Scientist: The surface to cover is a patch of loops and helices on a sulfurtransferase from Betaproteobacteria, possibly one domain of it. It is rich in arginine, with acidic, polar and greasy spots between. The binder is a 75-residue minibinder. Here are the two chains.
Target sequence: MPVQRLFVATATALMLLSIHACSRDSGPALAAPEAFAQAQAGKLTLIDIRRPDEWRQTGVAKNALRINMAHPQGASGFVQQVATEVGGDRNTPIGLICRTGNRTSHMQHALREAGFTQVYNIKEGMVGSAAGPGWIARGLPVEPCKTC
Starting binder sequence: NKIIKKIIKELIEFLRYLEEFIKYFYLFIKTLIESIKNGNINYEKLKIYIEYAYIYYNDAYFALRELIKELEEAA

Predicted starting complex, target first:
Amino acid sequence: MPVQRLFVATATALMLLSIHACSRDSGPALAAPEAFAQAQAGKLTLIDIRRPDEWRQTGVAKNALRINMAHPQGASGFVQQVATEVGGDRNTPIGLICRTGNRTSHMQHALREAGFTQVYNIKEGMVGSAAGPGWIARGLPVEPCKTC
Amino acid sequence: NKIIKKIIKELIEFLRYLEEFIKYFYLFIKTLIESIKNGNINYEKLKIYIEYAYIYYNDAYFALRELIKELEEAA
């Protein structure tokens, strides 16, 4: 079967599956100002799960850990990397931020399935969504990451 | 014009997400072909690539919805 025909058939199946699972059910959420206040107080581990080019483009939320969700071992590799950062304590309060809240909804689910008990999605993201104007538009602190 | 700038911004974001979707979907297809050719199916890589493709497809979908909304408001 030609690669192009296989690509089209697989893309169609993927699109149909996306229609049936168009949004992952939301877990707990945090507004960006609350997430910042809790992170500054040492009560929340803030994680930016975007790509390095996105970190370079916008900077990163102040004090956020940088953990790209795209891991060679997939979601389980991302989960293990998060577990390492929190010293294996799966009760650590974690706030996830990406561009607009979609990627973080998927990784929130992955962490919760792995036994993390306090995982919050910052749904407005860095640049805004239906959930709010976003970290940057709210004027919250951003650290440049030109060498990321 | 502010409306045109918003439309271009949403189009650019849609294209960025579509690029990521195409990248991971291509890796999925490539891995599938290699698995069939070698007679050894790499289920782990197939799952990883299709899951990332799915995530970025959803991002592209939401960006396209915003673009459509901006066009409707401009009309």
């Amino acid at each position: 079967m030609p690669v192009q025909r296989l690509f089209v058939a697989t893309a169609t199946a993927l699109m149909l599956l996306s229609i049936h699972a168009c949004s992952r059910d939301s877990g707990p959420a945090l507004a960006a100002p609350e997430a910042f206040a809790q992170a500054q107080a040492g009560k929340l581990t803030l994680i930016d799960i975007r790509r390095p080019d996105e970190w370079r483009q916008t900077g990163v939320a102040k004090n956020a850990l940088r953990i790209n969700m795209a891991h060679p071992q997939g979601a389980s590799g991302f989960v293990q990397q998060v577990a390492t950062e929190v010293g294996g304590d799966r009760n650590t309060p974690i706030g996830l931020i990406c561009r607009t809240g979609n990627r973080t909804s998927h990784m929130q689910h992955a962490l919760r399935e792995a036994g993390f008990t306090q995982v919050y999605n910052i749904k407005e993201g860095m640049v805004g969504s239906a959930a709010g104007p976003g970290w940057i538009a709210r004027g919250l602190p951003v650290e440049p990451c030109k060498t990321c | 014009n502010k409306i045109i700038k918003k439309i271009i911004k949403e189009l650019i974001e849609f294209l960025r997400y579509l690029e990521e979707f195409i990248k991971y979907f291509y890796l999925f297809i490539k891995t599938l072909i290699e698995s069939i050719k070698n007679g050894n199916i790499n289920y782990e890589k197939l799952k990883i690539y299709i899951e990332y493709a799915y995530i970025y497809y959803n991002d592209a979908y939401f960006a396209l919805r915003e673009l459509i909304k901006e066009l409707e408001e401009a009309a």
What does the binder place on that surface?

Colleague: Two helices. On helix 1, Glu13 and Tyr17 lie against the target's Arg99, Glu20 against Arg51, and Phe25 near Thr10. On helix 2, Tyr52 meets the loop from Met69 to Gly74, Ile55 sits among Met69, Arg103 and His106, and Asp59 faces Asn102 and Arg103. Nothing here was tested in the lab: the structures and every effect on binding are a model's predictions.

Scientist: The first candidate has phenylalanine in place of Tyr52, in helix 2. How does it fare?

Colleague: It is predicted to bind far worse, so the starting design stays the parent sequence. Tyr52's side chain hydrogen-bonds to the target's backbone at Met69 and His71, and its ring packs on Met69, Ala70 and Gly74. With phenylalanine, the model finds no reliable placement of the binder. The likely reason is the missing hydroxyl, since the ring itself remains.

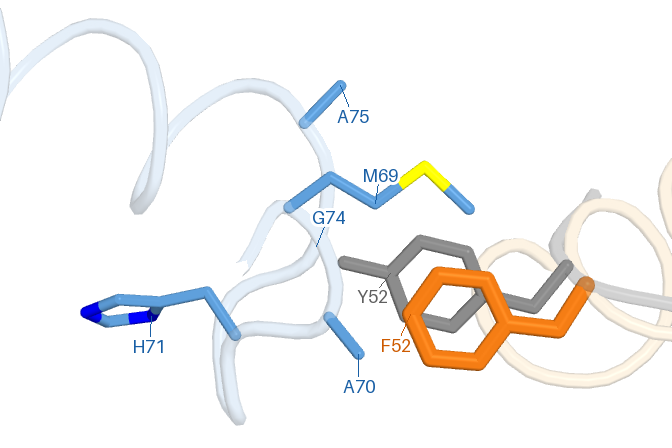
Binder residue 52 with tyrosine (gray) and phenylalanine (orange), the variant laid onto the earlier pose, near target residues Met69, Ala70, His71, Gly74 and Ala75 (blue). The close-ups each come from a single predicted structure, whose polar contacts are dashed; the text follows the consensus of the predictions, so the two can differ.

Scientist: Next is serine in place of Phe25, on helix 1.

Colleague: The calculation sees almost no difference, and the parent sequence is kept. Phe25 packs on the target's Thr10; Ser25 touches Thr12 instead, in a pose that has shifted. Ile50 of the binder also gains packing on Leu16 of the target, which may help offset the smaller side chain.

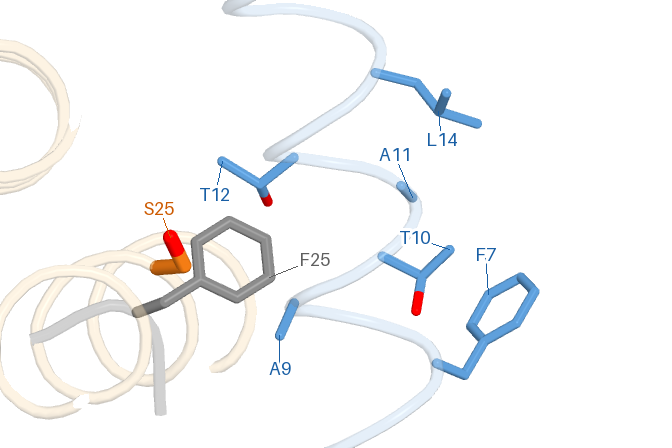
Serine in place of Phe25, with target residues Phe7, Ala9, Thr10, Ala11, Thr12 and Leu14.

Scientist: And arginine in place of Phe28, one turn further along that helix?

Colleague: This substitution is strongly disfavored by the calculation, and Phe28 stays. The contacts don't explain why: Phe28 has no steady contact with the target, yet the arginine variant has no dependable predicted pose.

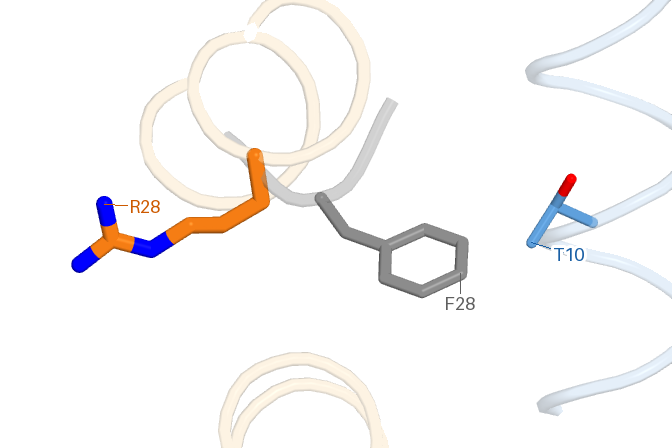
Arginine in place of Phe28, laid onto the earlier pose, with target residue Thr10.

Scientist: Back to position 25, with methionine in place of Phe25.

Colleague: The predicted effect is close to neutral, so phenylalanine is retained. Its packing on Thr10 gives way to loose contact with Thr10 and Leu14. Methionine is also nonpolar, but serine made little difference either, so this spot seems undemanding.

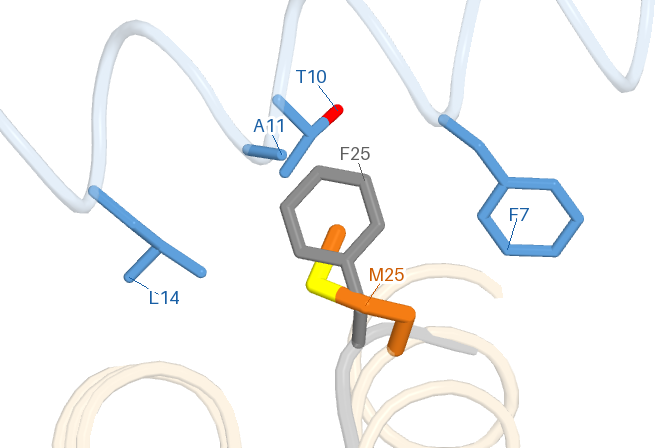
Methionine in place of Phe25, with target residues Phe7, Thr10, Ala11 and Leu14.

Scientist: On helix 2, what about asparagine in place of Asp59?

Colleague: It is a far poorer predicted binder, and Asp59 remains. The aspartate hydrogen-bonds to the target's Asn102, packs on it, and forms a salt bridge with Arg103. The asparagine variant has no trustworthy pose. Asparagine is neutral, so losing the charge opposite Arg103 is a plausible cause.

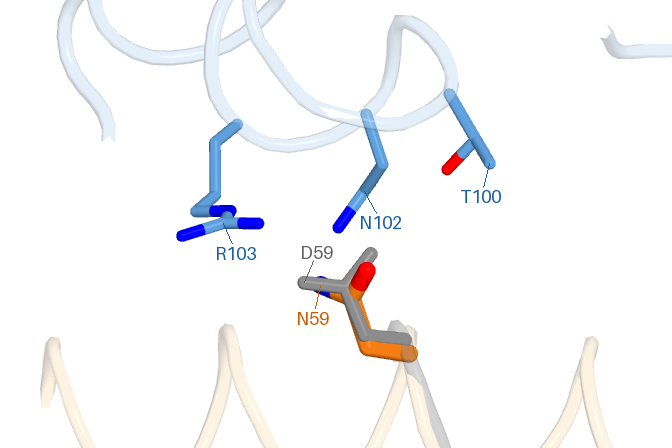
Asparagine in place of Asp59, laid onto the earlier pose, with target residues Thr100, Asn102 and Arg103.

Scientist: Then glutamine in place of Asp59, which is longer but also neutral?

Colleague: The predicted effect is again heavily negative, and the parent sequence doesn't change. The same aspartate contacts with Asn102 and Arg103 are at stake, and again the model can't settle on a pose. Extra length doesn't make up for the missing charge, which fits the reading from asparagine.

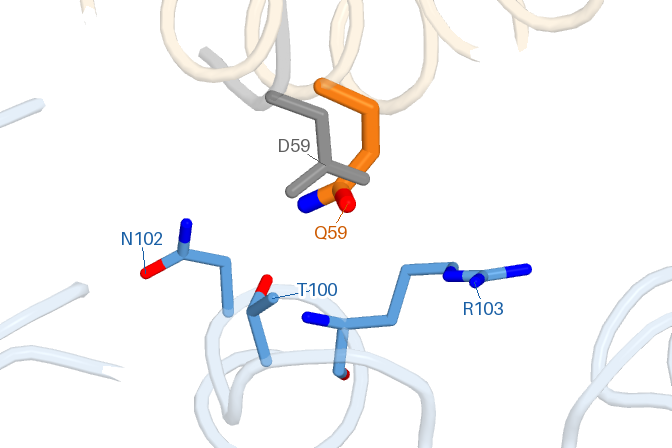
Glutamine in place of Asp59, with target residues Thr100, Asn102 and Arg103.

Scientist: The next candidate carries two substitutions on helix 2: aspartate in place of Glu44 and isoleucine in place of Phe62.

Colleague: Together they make a better predicted binder, and both are carried forward into a new parent sequence. Residue 44 has no steady target contact before or after. Phe62 only grazes Cys22 and Asn102 of the target, while Ile62 packs on Asn102. That firmer contact may contribute, but the pair was scored together, so neither change can take the credit.

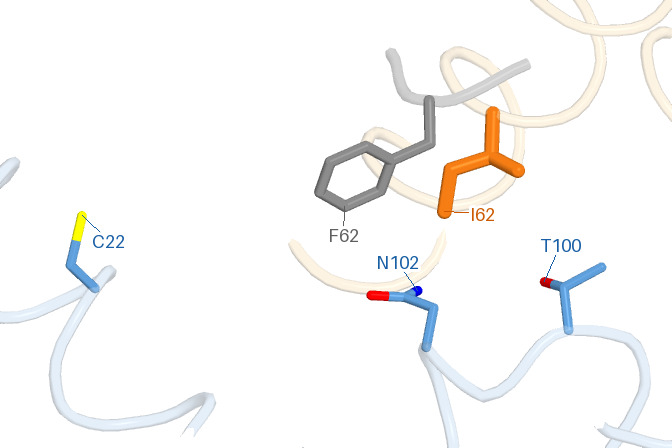
Isoleucine in place of Phe62, with target residues Cys22, Thr100 and Asn102.

Scientist: On that new parent, another pair: asparagine in place of Glu13 and serine in place of Tyr52.

Colleague: The calculation disfavors the pair by a wide margin, and neither is kept. Glu13 packs on the target's Arg99 but lies close to Glu54, another negative charge. Tyr52 bonds to the backbone of Met69, His71 and now Gly74, and packs on the same loop. The double variant has no convincing pose. Serine lacks tyrosine's ring, a likely handicap, though the pair can't be separated.

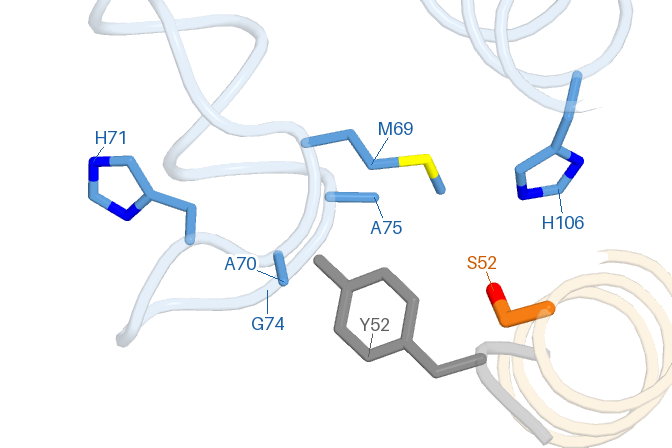
Serine in place of Tyr52, with target residues Met69, Ala70, His71, Gly74, Ala75 and His106.

Scientist: Phenylalanine in place of Tyr52 comes up again, now with Asp44 and Ile62 in the background. Does that alter the answer?

Colleague: No, it is still predicted to bind far worse, and tyrosine stays. Tyr52 has its packing on the loop and its hydrogen bonds to the backbone of Met69, His71 and Gly74; the phenylalanine variant has no reliable pose. The missing hydroxyl remains the simplest explanation.

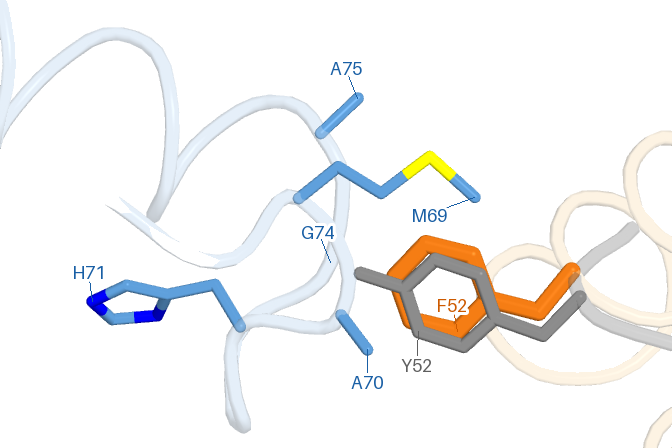
Phenylalanine in place of Tyr52 in the updated parent, with target residues Met69, Ala70, His71, Gly74 and Ala75.

Scientist: What about glutamine in place of Ile55, one turn along from Tyr52?

Colleague: It is a much worse predicted binder, so Ile55 is kept. The isoleucine side chain packs on the target's Met69, Arg103 and His106, while the residue's own backbone hydrogen-bonds to Asn102. With glutamine, no pose is predicted with confidence. A polar side chain probably suits this packed spot less well than a greasy one.

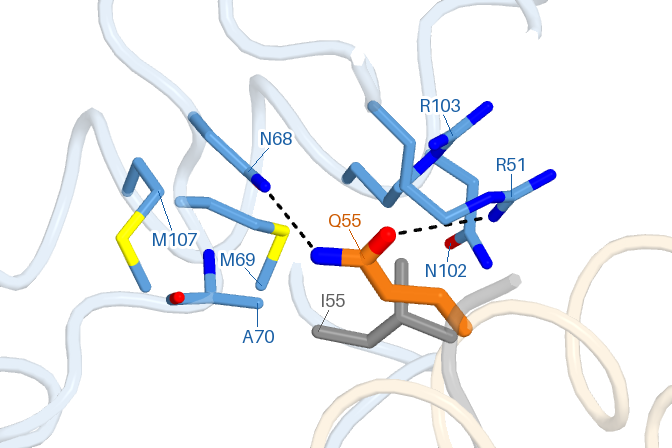
Glutamine in place of Ile55, with target residues Arg51, Asn68, Met69, Ala70, Asn102, Arg103 and Met107.

Scientist: Near the start of helix 1, isoleucine in place of Lys9?

Colleague: This one is favored by the calculation, and Ile9 joins the parent sequence. Lys9 has no steady target contact, and Ile9 makes only slight contact with Arg99. Taking a positive charge away from the neighborhood of an arginine may help, but so faint a contact leaves the reason uncertain.

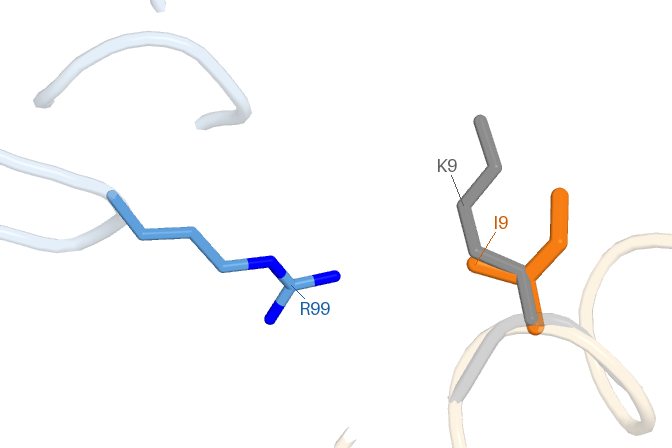
Isoleucine in place of Lys9, with the old binder laid onto the new pose and target residue Arg99.

Scientist: With Ile9 in place, phenylalanine is tried once more in place of Tyr52.

Colleague: The predicted effect is again strongly negative, and Tyr52 stays. This time the comparison is cleaner, because the variant keeps its packing on Met69, Ala70 and Gly74. What disappears is the set of hydrogen bonds to the backbone of Met69, His71 and Gly74. That points to the hydroxyl as the part that matters here, beyond the ring.

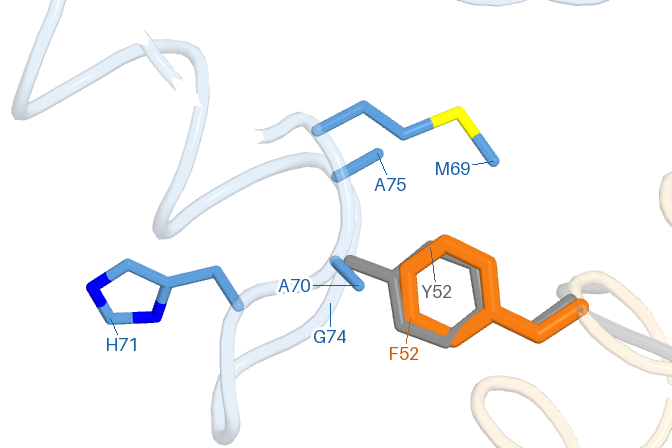
Phenylalanine in place of Tyr52 in the parent carrying Ile9, with target residues Met69, Ala70, His71, Gly74 and Ala75.

Scientist: Now aspartate in place of Tyr17, in the middle of helix 1.

Colleague: It is a better predicted binder, and Asp17 is carried forward. In this parent, Tyr17 hydrogen-bonds to the target's Arg103. Asp17 instead forms salt bridges with Arg51 and Arg99. Binder Arg16 is also no longer crowded against Arg51, though Asp59 loses its packing on Asn102. A negative charge between two arginines is a reasonable explanation for the gain.

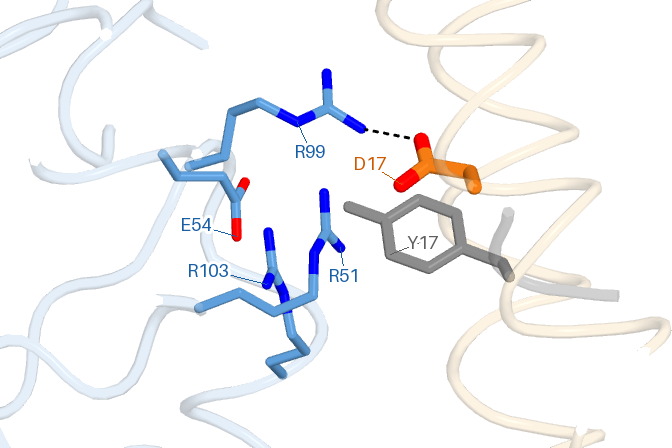
Aspartate in place of Tyr17, with target residues Arg51, Glu54, Arg99 and Arg103.

Scientist: Another pair follows: tryptophan in place of Glu20 and isoleucine in place of Tyr52.

Colleague: The pair is predicted to bind far worse, and both are dropped. Trp20 packs on Arg51, as Glu20 does. Ile52 keeps only packing on Ala70, without tyrosine's hydrogen bonds to the loop. Arg16 gains a hydrogen bond to Gln57, but Ile55 loses its backbone bond to Asn102 and Ile62 its packing on Thr100. Losing Tyr52's polar contacts is a likely factor, though tryptophan's share is unknown.

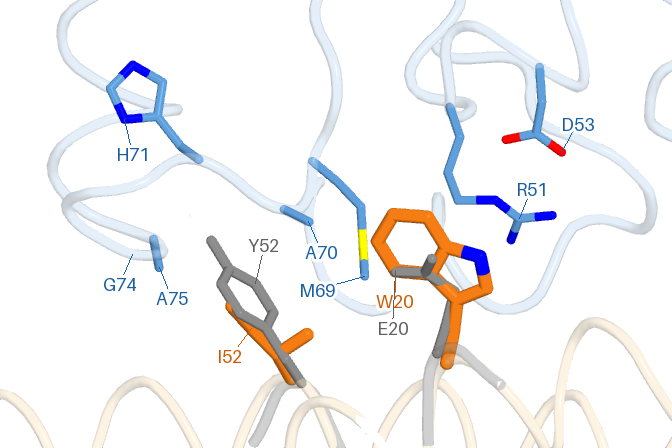
Isoleucine in place of Tyr52 and tryptophan in place of Glu20, with target residues Arg51, Asp53, Met69, Ala70, His71, Gly74 and Ala75.

Scientist: Position 13 returns, this time alone: glutamine in place of Glu13.

Colleague: The predicted effect is positive, and Gln13 enters the parent sequence. Glu13 has a salt bridge with Arg99 and a hydrogen bond to Gln57, but sits near the like-charged Glu54. Gln13 gives up the salt bridge, yet hydrogen-bonds to both Glu54 and Arg99 and still packs on Arg99. Easing the repulsion from Glu54 may be what helps, even though Asp17 now comes close to that same glutamate.

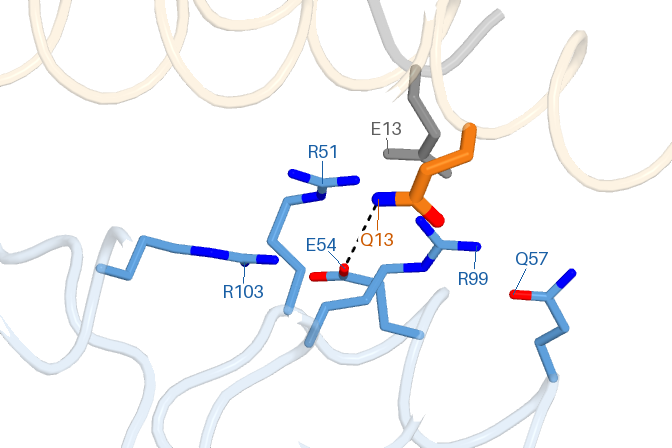
Glutamine in place of Glu13, with target residues Arg51, Glu54, Gln57, Arg99 and Arg103.

Scientist: What if position 44 goes back, with glutamate in place of Asp44?

Colleague: The calculation is indifferent, and aspartate stays. Neither side chain has a steady contact with the target, and both are acidic, so little change is unsurprising. It hints that Ile62 mattered more in the earlier pair, though the rest of the sequence has changed since then.

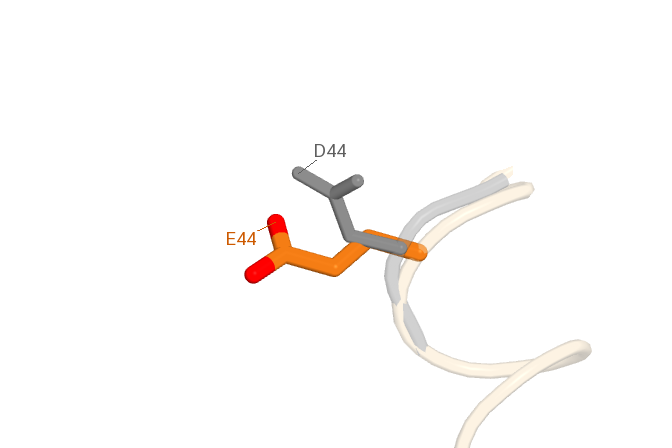
Glutamate in place of Asp44, with no target residue close enough to be drawn.

Scientist: Position 25 once more, with tyrosine in place of Phe25.

Colleague: It ranks level with the parent sequence, which keeps phenylalanine. Phe25 has no steady target contact here. Tyr25 packs on Phe7, Thr10, Ala11 and Leu14, and its side chain hydrogen-bonds to Thr10 and to the backbone of Phe7 and Ala11, in a shifted pose. Why so many new contacts bring no predicted gain isn't clear from the contacts themselves.

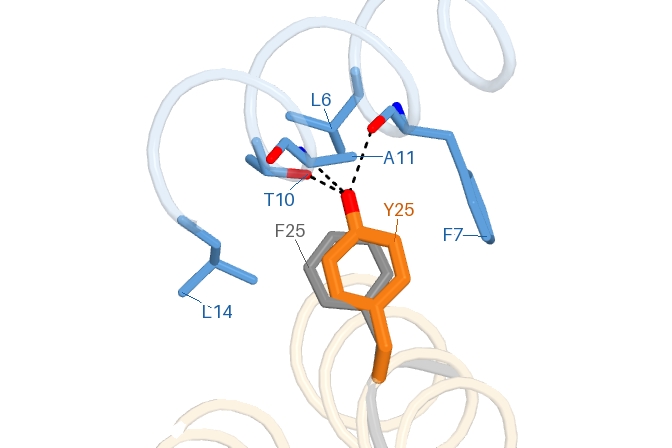
Tyrosine in place of Phe25, with the old binder laid onto the new pose and target residues Leu6, Phe7, Thr10, Ala11 and Leu14.

Scientist: And valine in place of Tyr52, with nothing else altered?

Colleague: It is a far poorer predicted binder, and Tyr52 is retained. Val52 has no steady contact with the target, so both the packing on the loop and the hydrogen bonds to its backbone are gone. Valine is small and nonpolar, and probably can't replace either.

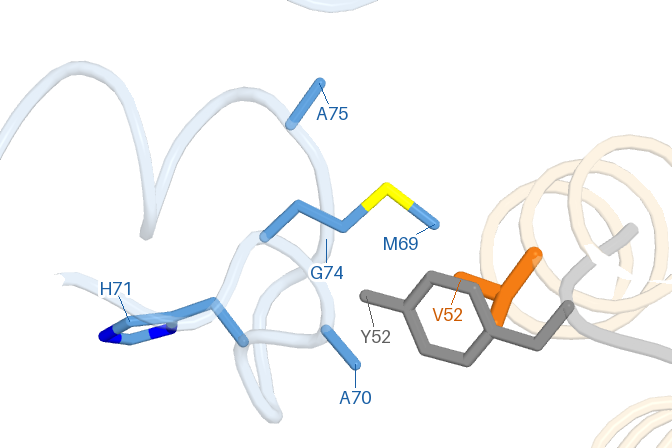
Valine in place of Tyr52, with target residues Met69, Ala70, His71, Gly74 and Ala75.

Scientist: Then lysine in place of Arg16, on helix 1.

Colleague: Its predicted binding is about the same, so arginine stays. Arg16 forms a salt bridge with the target's Asp53 while sitting near the like-charged Arg51. Lys16 packs on Asp53, with no salt bridge seen. Both side chains are positive, which may be why so little changes.

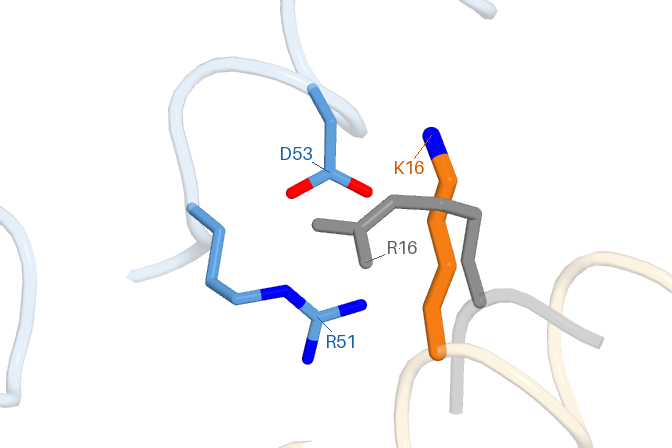
Lysine in place of Arg16, with target residues Arg51 and Asp53.

Scientist: So which sequence comes out best overall?

Colleague: The one carrying Ile9, Gln13, Asp17, Asp44 and Ile62. It is predicted to bind far better than the starting design, with a confident interface.
Best binder sequence: NKIIKKIIIELIQFLRDLEEFIKYFYLFIKTLIESIKNGNINYDKLKIYIEYAYIYYNDAYIALRELIKELEEAA

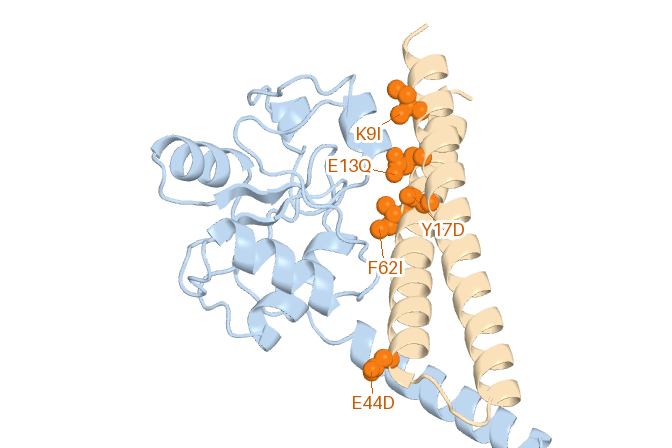
The whole final complex, with the target in pale blue, the binder in pale orange, and the side chains that differ from the start as orange spheres.

Scientist: What does this target want from a binder, then?

Colleague: On helix 2, the predictions favor three anchors. Position 52 wants tyrosine, for both its ring and its hydroxyl against the Met69 to Gly74 loop. Phenylalanine and valine each fail alone, and serine and isoleucine fail in pairs. Position 59 wants a negative charge facing Arg103 and Asn102; neutral asparagine and glutamine are both strongly disfavored. Position 55 favors greasy isoleucine over glutamine, the only alternative tried. Isoleucine at 62 looks useful beside Asn102, with the doubt that it arrived in a pair.

Scientist: And helix 1?

Colleague: It faces Arg51 and Arg99, so an acid at position 17 suits it. But Glu54 is close by, and at position 13 neutral glutamine does better than glutamate. A positive charge at 16 works as arginine or lysine, near Asp53. Position 25 tolerates serine, methionine and tyrosine, so it offers little leverage. The things to avoid are stripping the hydroxyl from 52, neutralizing 59, putting a polar side chain at 55, and placing arginine at 28, even though the contacts don't say why that last one fails.